Biochemist: The target is the biliverdin-producing heme oxygenase from Qipengyuania.

Target sequence: MGELVVDDEAAYAEFLQIQWHARVGVENWLQERQVEAMPPHQTDLIARDLAALRCALPDNPPAFAPSAGADPMGTVWVLAGSSLGNRSLLKRLKKTGTALPTAFLSDPRMVQFWQDLRPALERPHSMPDDQAVLMAAQATFAHFQQVAMNTRVIEPA

Starting minibinder: MSEDEEVEEIFEIAERVIKEVLEKEYSREVRDKVRIIPMAPYRLLGVLVVGVPIVRRRRGILSEEEREELREILEKVNRRVIEELERR

Folding the sequences together gives this model.
């Protein structure tokens, strides 16, 4: 069985391409919605890491267009919570001893943003408006899943 | 428990669940082609939201059959992770 972690440069570049390809549309949508608590933009960090790996950016990142009833706080939560996975992946990459570019995985701005956001959303679902937040979170994960299934990964030069 | 320890524990559970689901219910061919990396396996308003699959592909696009199979895998993982977290 293949490992669940990104354990070589090609797999890591594929991971970053998918993340960048998905996050462009999501970050644009949040900006258009003018959310009060805007998470840090990370697509520039991902692009920088890919450039250091000598990988081009994938073409035509898809737009993120959830239903009109979606509350962007759910999308904000998904992006901020991704810092949990990034910390875990970073620890695993350090164990390999390989010097890979990790600006995205190590972004301290998103870690702080998540810590500030977390207490407001770690409560039971109890209010009618919470469904709109859950709807947005589910739409955001579905977007990442669709991108992962559809992205044409570019091999490094 | 510190936040760092909680995060590591949650991701260990998710990884174990992903491995168990893939080994028990899917062929070696699927296991070799599919990587699932937990992104945010955490409660949002009492509902678990599971991380995003990272499909290992060099070129091409998944078939509709492959997409449906991956969707089924993710649903099973989500249920199992919720069950494990609720036991704690």
């Amino acid at each position: 069985m293949g490992e669940l972690v990104v354990d070589d440069e090609a797999a890591y570049a594929e991971f970053l391409q998918i993340q960048w390809h998905a996050r462009v549309g999501v970050e644009n949508w949040l900006q258009e919605r003018q959310v009060e608590a805007m998470p840090p933009h990370q697509t520039d960090l991902i692009a920088r890491d890919l450039a250091a790996l000598r990988c081009a950016l994938p073409d035509n990142p898809p737009a993120f267009a959830p239903s009109a009833g979606a509350d962007p706080m759910g999308t904000v939560w998904v992006l901020a919570g991704s810092s949990l996975g990034n910390r875990s992946l970073l620890k695993r990459l350090k164990k390999t001893g390989t010097a890979l570019p990790t600006a995205f995985l190590s972004d301290p701005r998103m870690v702080q943003f998540w810590q500030d956001l977390r207490p407001a959303l770690e409560r039971p679902h109890s209010m009618p408006d919470d469904q709109a937040v859950l709807m947005a979170a589910q739409a955001t994960f579905a977007h990442f899943q669709q991108v992962a299934m559809n992205t044409r990964v570019i091999e490094p030069a | 428990m510190s936040e760092d320890e909680e995060v590591e524990e949650i991701f260990e559970i998710a990884e174990r669940v992903i491995k168990e689901v893939l080994e028990k219910e899917y062929s070696r061919e699927v296991r070799d082609k599919v990587r699932i990396i937990p992104m945010a396996p955490y409660r949002l308003l009492g509902v678990l939201v599971v991380g995003v699959p990272i499909v290992r592909r060099r070129r091409g696009i998944l078939s509709e059959e492959e997409r449906e199979e991956l969707r089924e895998i993710l649903e099973k993982v989500n249920r199992r992770v919720i069950e494990e977290l609720e036991r704690r």

Structural biologist: All structures and binding changes here are computed predictions, not observations.

Biochemist: The L45A plus R67M variant and the starting binder bind about equally. True or false?

Structural biologist: False; predicted binding is worse. The binder's loop residue Leu45 nestles among the target's Leu121, Arg123, His125, Asp130, Val133 and Leu134, while alanine keeps only Leu121 and His125. In helix 3, Met67 loses arginine's hydrogen bond to target Asn150. Either loss could matter.

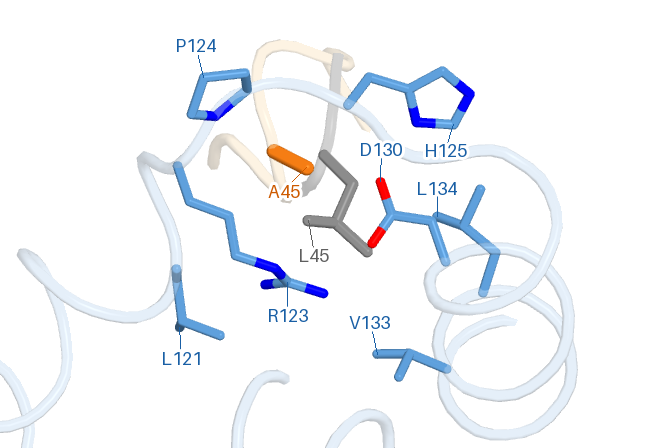
L45A near target Leu121, His125 and Leu134, with the old side chain gray, the new orange and target residues blue. Throughout, dashed lines are the polar contacts of just the one model drawn; a bond that most other predictions lack is treated as absent in the text.

Biochemist: Suppose D4M were present. Would this be a poorer binder?

Structural biologist: No, about as good in the prediction. In helix 1, aspartate's salt bridge to target Arg87 gives way to methionine resting against Leu84 and Arg87, perhaps an even trade. We keep the starting design.

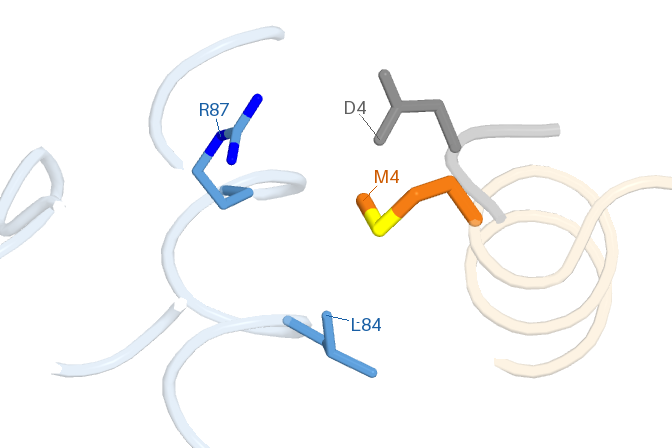
D4M beside target Leu84 and Arg87.

Biochemist: Do L44M and L62V compromise recognition?

Structural biologist: No, predicted recognition is essentially unaffected. In strand 1, Met44 retains target Trp77 and exchanges Leu121 and Leu134 for Val133, so this greasy patch seems to accept either side chain. The shorter loop residue Val62 leaves target Met149 and grazes Arg152. Neither mutation is kept.

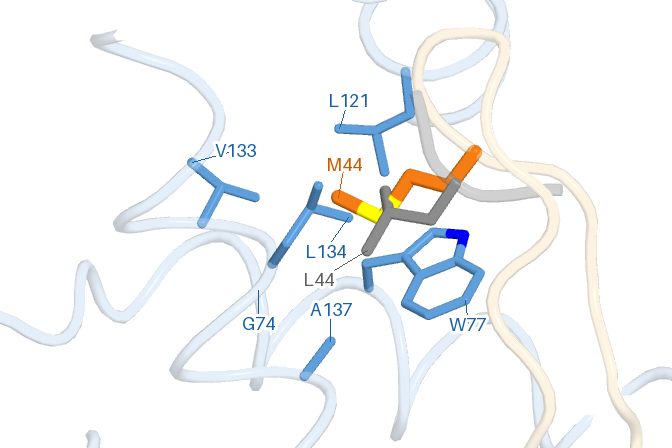
L44M among target Trp77, Leu121, Val133 and Leu134.

Biochemist: Is binding better after E8D and I61E, or not?

Structural biologist: Better, the model says, and this becomes the current lead. In helix 1, Asp8 preserves the salt bridge to target Lys91. Loop position 61, previously without a steady partner, now brushes target Arg152. Complementary charge might help, but these small changes don't clearly explain the gain.

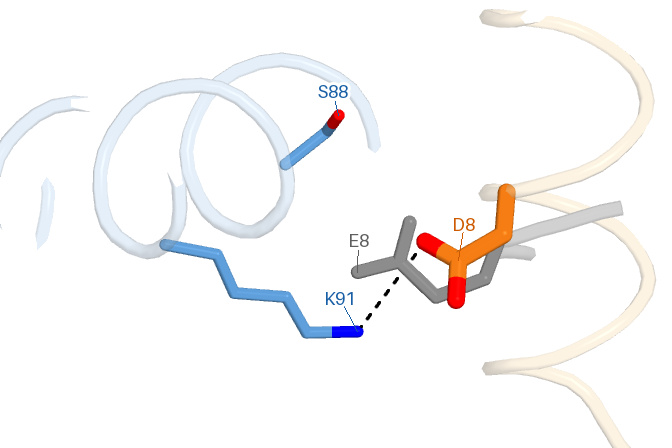
E8D near target Ser88 and Lys91.

Biochemist: Should I expect E15I with P38L to leave binding intact, or change it?

Structural biologist: Expect a change for the worse. In helix 1, Ile15 touches target Val5 but cannot replace glutamate's salt bridge to Arg92. In strand 1, Leu38 loses proline's contact with target Leu4. Both losses are plausible causes, and the current lead stays.

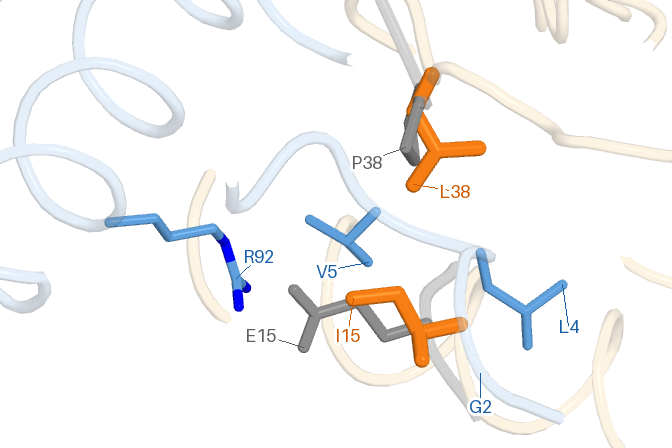
E15I and P38L near target Leu4, Val5 and Arg92.

Biochemist: With F11M and L45I, the variant binds about as well as the current lead. True or false?

Structural biologist: False; it is predicted to bind worse. In helix 1, Met11 covers target Gly85 and Ser88, as phenylalanine does. Ile45 keeps its backbone hydrogen bonds but loses side-chain contact with target His125 and Val133. Altered shape at either position may be responsible.

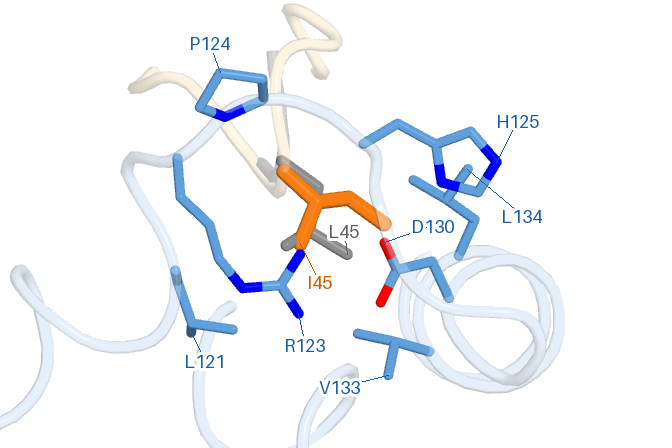
L45I among target Leu121, His125, Val133 and Leu134.

Biochemist: Suppose we have R35I, L45G and V52L. A poorer binder?

Structural biologist: Yes, poorer by prediction. In strand 1, Ile35 still meets target Val5 but forfeits arginine's salt bridge to target Asp8. Gly45 loses the backbone hydrogen bonds and only skims the target, while Leu52 in strand 2 grazes Gln145 much as valine does. The blame can't be assigned to one mutation.

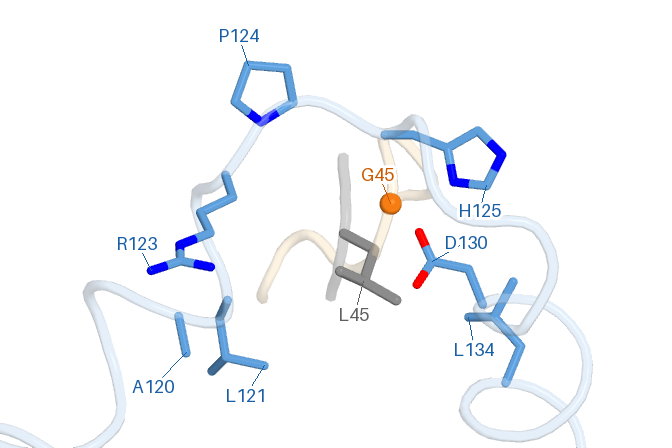
L45G near target Leu121, His125 and Asp130.

Biochemist: Do P53I and R67K compromise recognition?

Structural biologist: No, predicted recognition improves, and both are carried forward. In strand 2, Ile53 makes a light new contact with target Ala148. Lys67 lies against target Met149 and hydrogen-bonds to Asn150, a bond arginine lacks in the preceding lead. Lysine suits that pairing of nonpolar stem and polar tip, though either mutation could supply the gain.

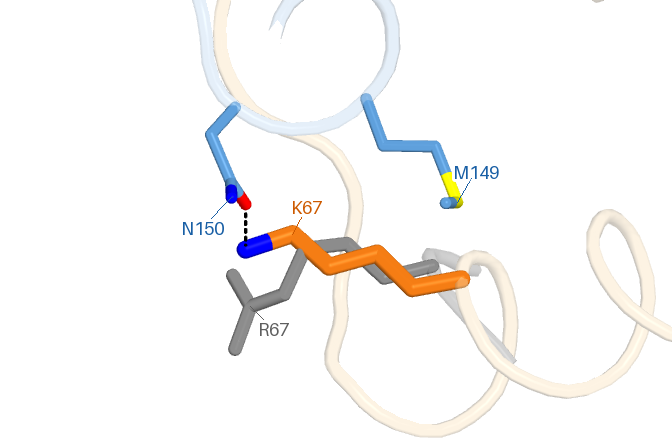
R67K beside target Met149 and Asn150.

Biochemist: Is binding better after E6R and I54R?

Structural biologist: No, it is predicted to be far worse, and the binder shifts position. Helix 1 position 6 has no steady partner either way. In strand 2, Arg54 meets target Ile18, possibly an awkward neighbor for a charge. The binder's Arg35 also loses its salt bridge to target Asp8.

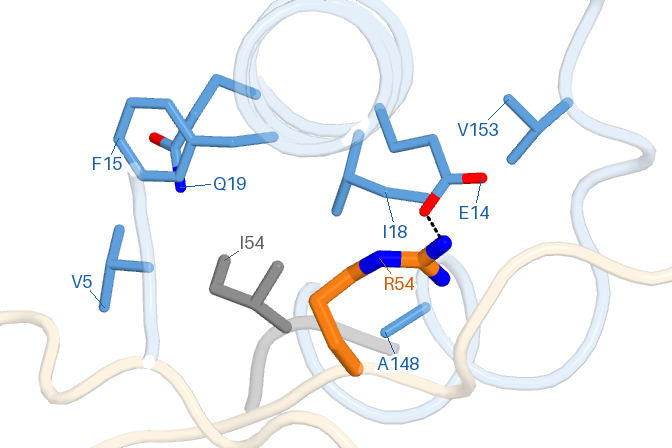
I54R near target Phe15, Ile18 and Ala148.

Biochemist: Should I expect I53S and L62I to leave binding intact?

Structural biologist: Expect it to weaken. Small, polar Ser53 loses the light touch on target Ala148, and Ile62 scarcely reaches Met149, which leucine leans against. Thinner nonpolar coverage of that target helix is a reasonable guess, so the current lead stands.

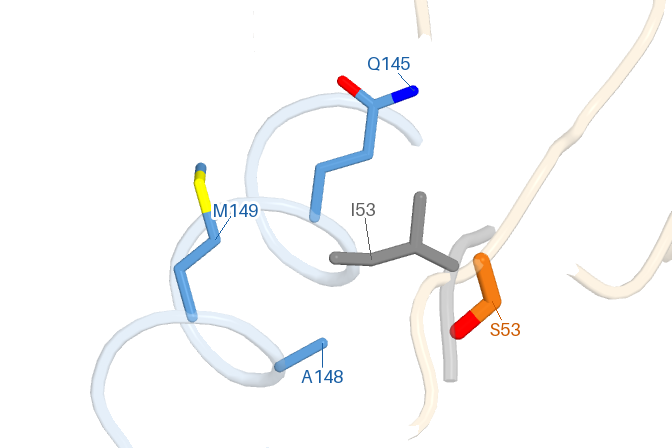
I53S near target Gln145, Ala148 and Met149.

Biochemist: Y42F and the current lead bind about equally. True or false?

Structural biologist: False; predicted binding improves, and we keep it. In strand 1, tyrosine contacts target Trp77, Leu84, Trp114, Arg118 and Glu122, hydrogen-bonding to Arg118. Phenylalanine retains only Leu84, so the contacts don't explain this. Perhaps the hydroxyl costs more to strip of water than its bond repays.

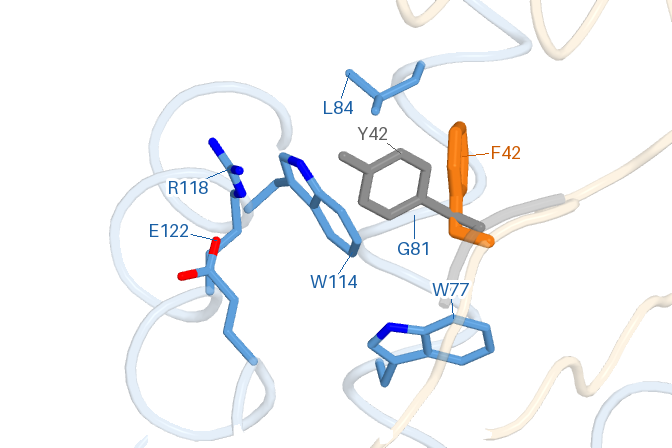
Y42F among target Trp77, Leu84, Trp114 and Arg118.

Biochemist: Suppose A40S, I54P and L62W were present. Would binding be poorer?

Structural biologist: No, better in the model, giving a new current lead. In strand 1, Ser40 sits against target Gly81 and Phe141, as alanine does. Pro54 settles more firmly onto target Ala148, and Trp62 offers Met149 a broad ring, a common partner for methionine. The credit belongs to the set.

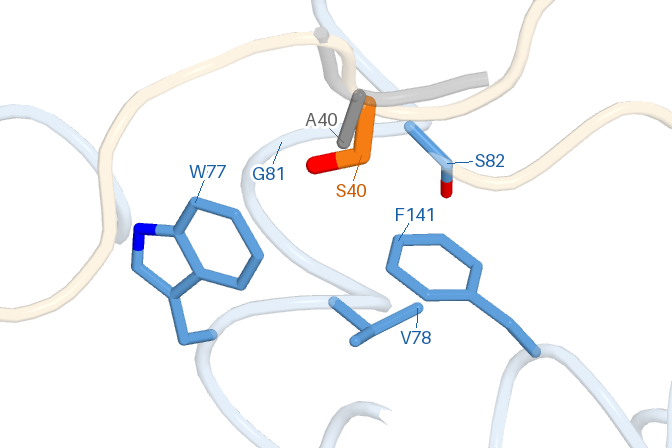
A40S near target Val78, Gly81, Ser82 and Phe141.

Biochemist: Do L45G, L74V and I82V compromise recognition?

Structural biologist: Yes, the model says they do. Gly45 gives up leucine's close fit and backbone bonds, and the binder's Leu44 loses target Trp77. In helix 3, Val74 still touches target Gln145, while position 82 has no steady partner. The binder's Ser40 gains hydrogen bonds to the backbone of target Val78 and Ser82, apparently without offsetting the changes.

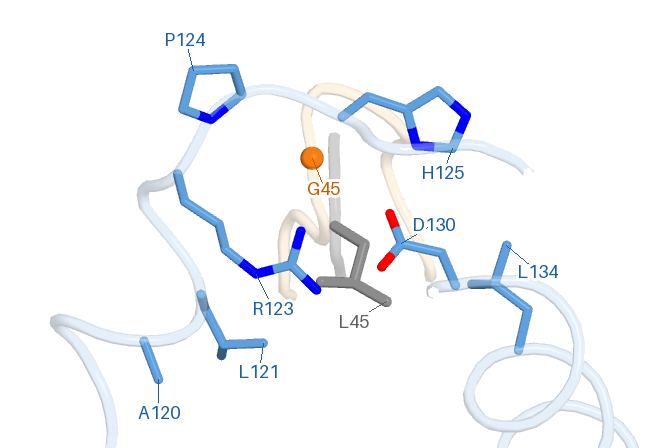
L45G near target Leu121, Arg123, His125 and Asp130.

Biochemist: Is binding better after E15D and L45G, or not?

Structural biologist: Not better; the prediction is about unchanged, so neither is kept. The shorter Asp15 loses the bridge to target Arg92, and Gly45 only brushes His125 and Asp130. The same Ser40 bonds appear and may compensate. Evidently losing Leu45 need not be costly.

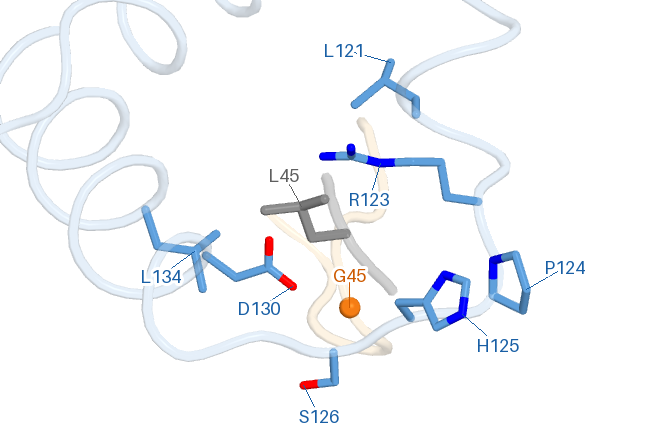
L45G beside target His125 and Asp130.

Biochemist: Should I expect D8R, F42V and L45E to preserve binding, or change it?

Structural biologist: Change it, with a large predicted drop. Arg8 loses the salt bridge to target Lys91, and Glu45 puts negative charge near target Asp130. Val42 keeps target Trp77 but trades Gly81 and Leu84 for Phe141. The charge mismatches are likely suspects, although neither is isolated.

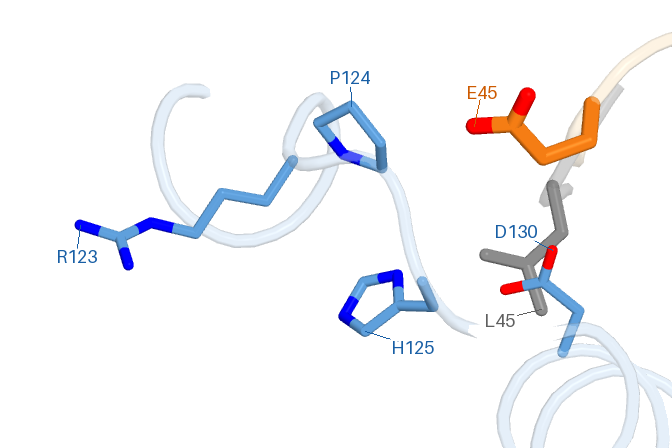
L45E near target His125 and Asp130, with the old binder overlaid on the new pose.

Biochemist: The variant with P41V, L45G and G60V binds about like the current lead. True or false?

Structural biologist: False; it is predicted to bind better, and we keep it. Val41 in strand 1 lightly meets target Gly81, Leu84 and Trp114, and loop residue Val60 brushes Val153, where neither predecessor has steady contact. Gly45 just skims target Arg123 and His125, while Ser40 bonds to the Val78 backbone. The valines may help, but glycine's mixed results suggest its effect depends on the accompanying mutations.

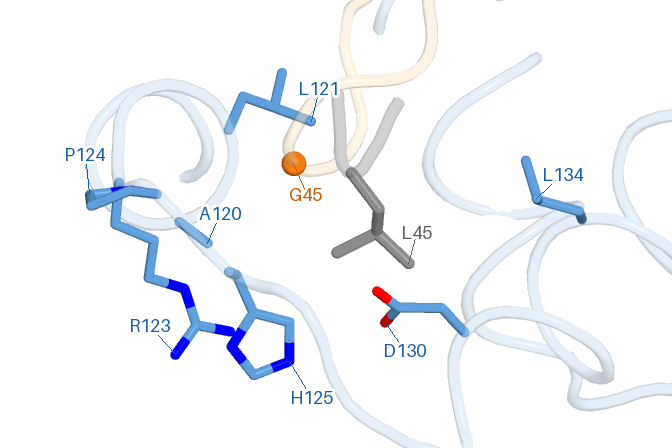
L45G near target Arg123 and His125.

Biochemist: Which design is best overall?

Structural biologist: That one, predicted to bind far better than the start, with a confidently modelled interface. It carries E8D, A40S, P41V, Y42F, L45G, P53I, I54P, G60V, I61E, L62W and R67K.

Final sequence: MSEDEEVDEIFEIAERVIKEVLEKEYSREVRDKVRIIPMSVFRLGGVLVVGVIPVRRRRVEWSEEEKEELREILEKVNRRVIEELERR

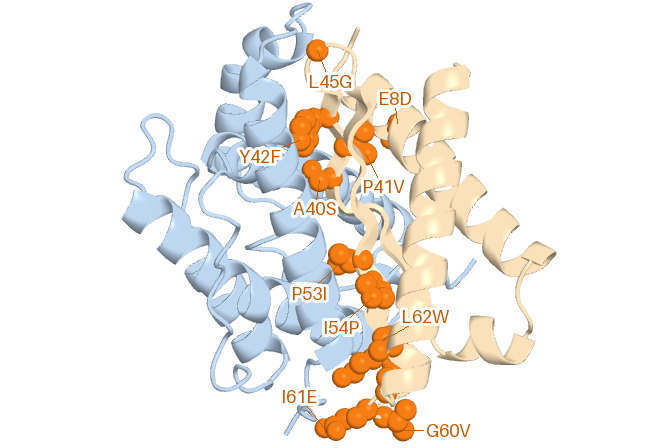
The final complex, with the target pale blue, the binder pale orange and the mutated side chains as orange spheres.

Biochemist: What does this target want from a binder?

Structural biologist: The predictions favor a largely nonpolar core. The binder's Met39, Phe42, Leu44, Val47 and Val49 cover the target surface around Trp77, Leu134, Phe141 and Phe144, with small Ser40 bonding to the backbone of Val78 and Ser82. Phenylalanine over tyrosine at 42 is the only gain traced to a single mutation. The binder's Val7 and Phe11 cover target Leu84, while Ile53, Pro54, Trp62 and Leu70 line target Phe15, Ala148 and Met149, with Lys67 donating a hydrogen bond to Asn150.

Around that core, they favor complementary charges: binder Asp8 facing target Lys91, and binder arginines 35, 56 and 57 facing target Asp8, Glu14 and Glu3. Position 4 accepts aspartate or methionine, and position 45 can carry leucine or, in some combinations, glycine. They disfavor the combinations that put an acid at 45, arginine at 8 or 54, or serine at 53, though each of those comes with other mutations.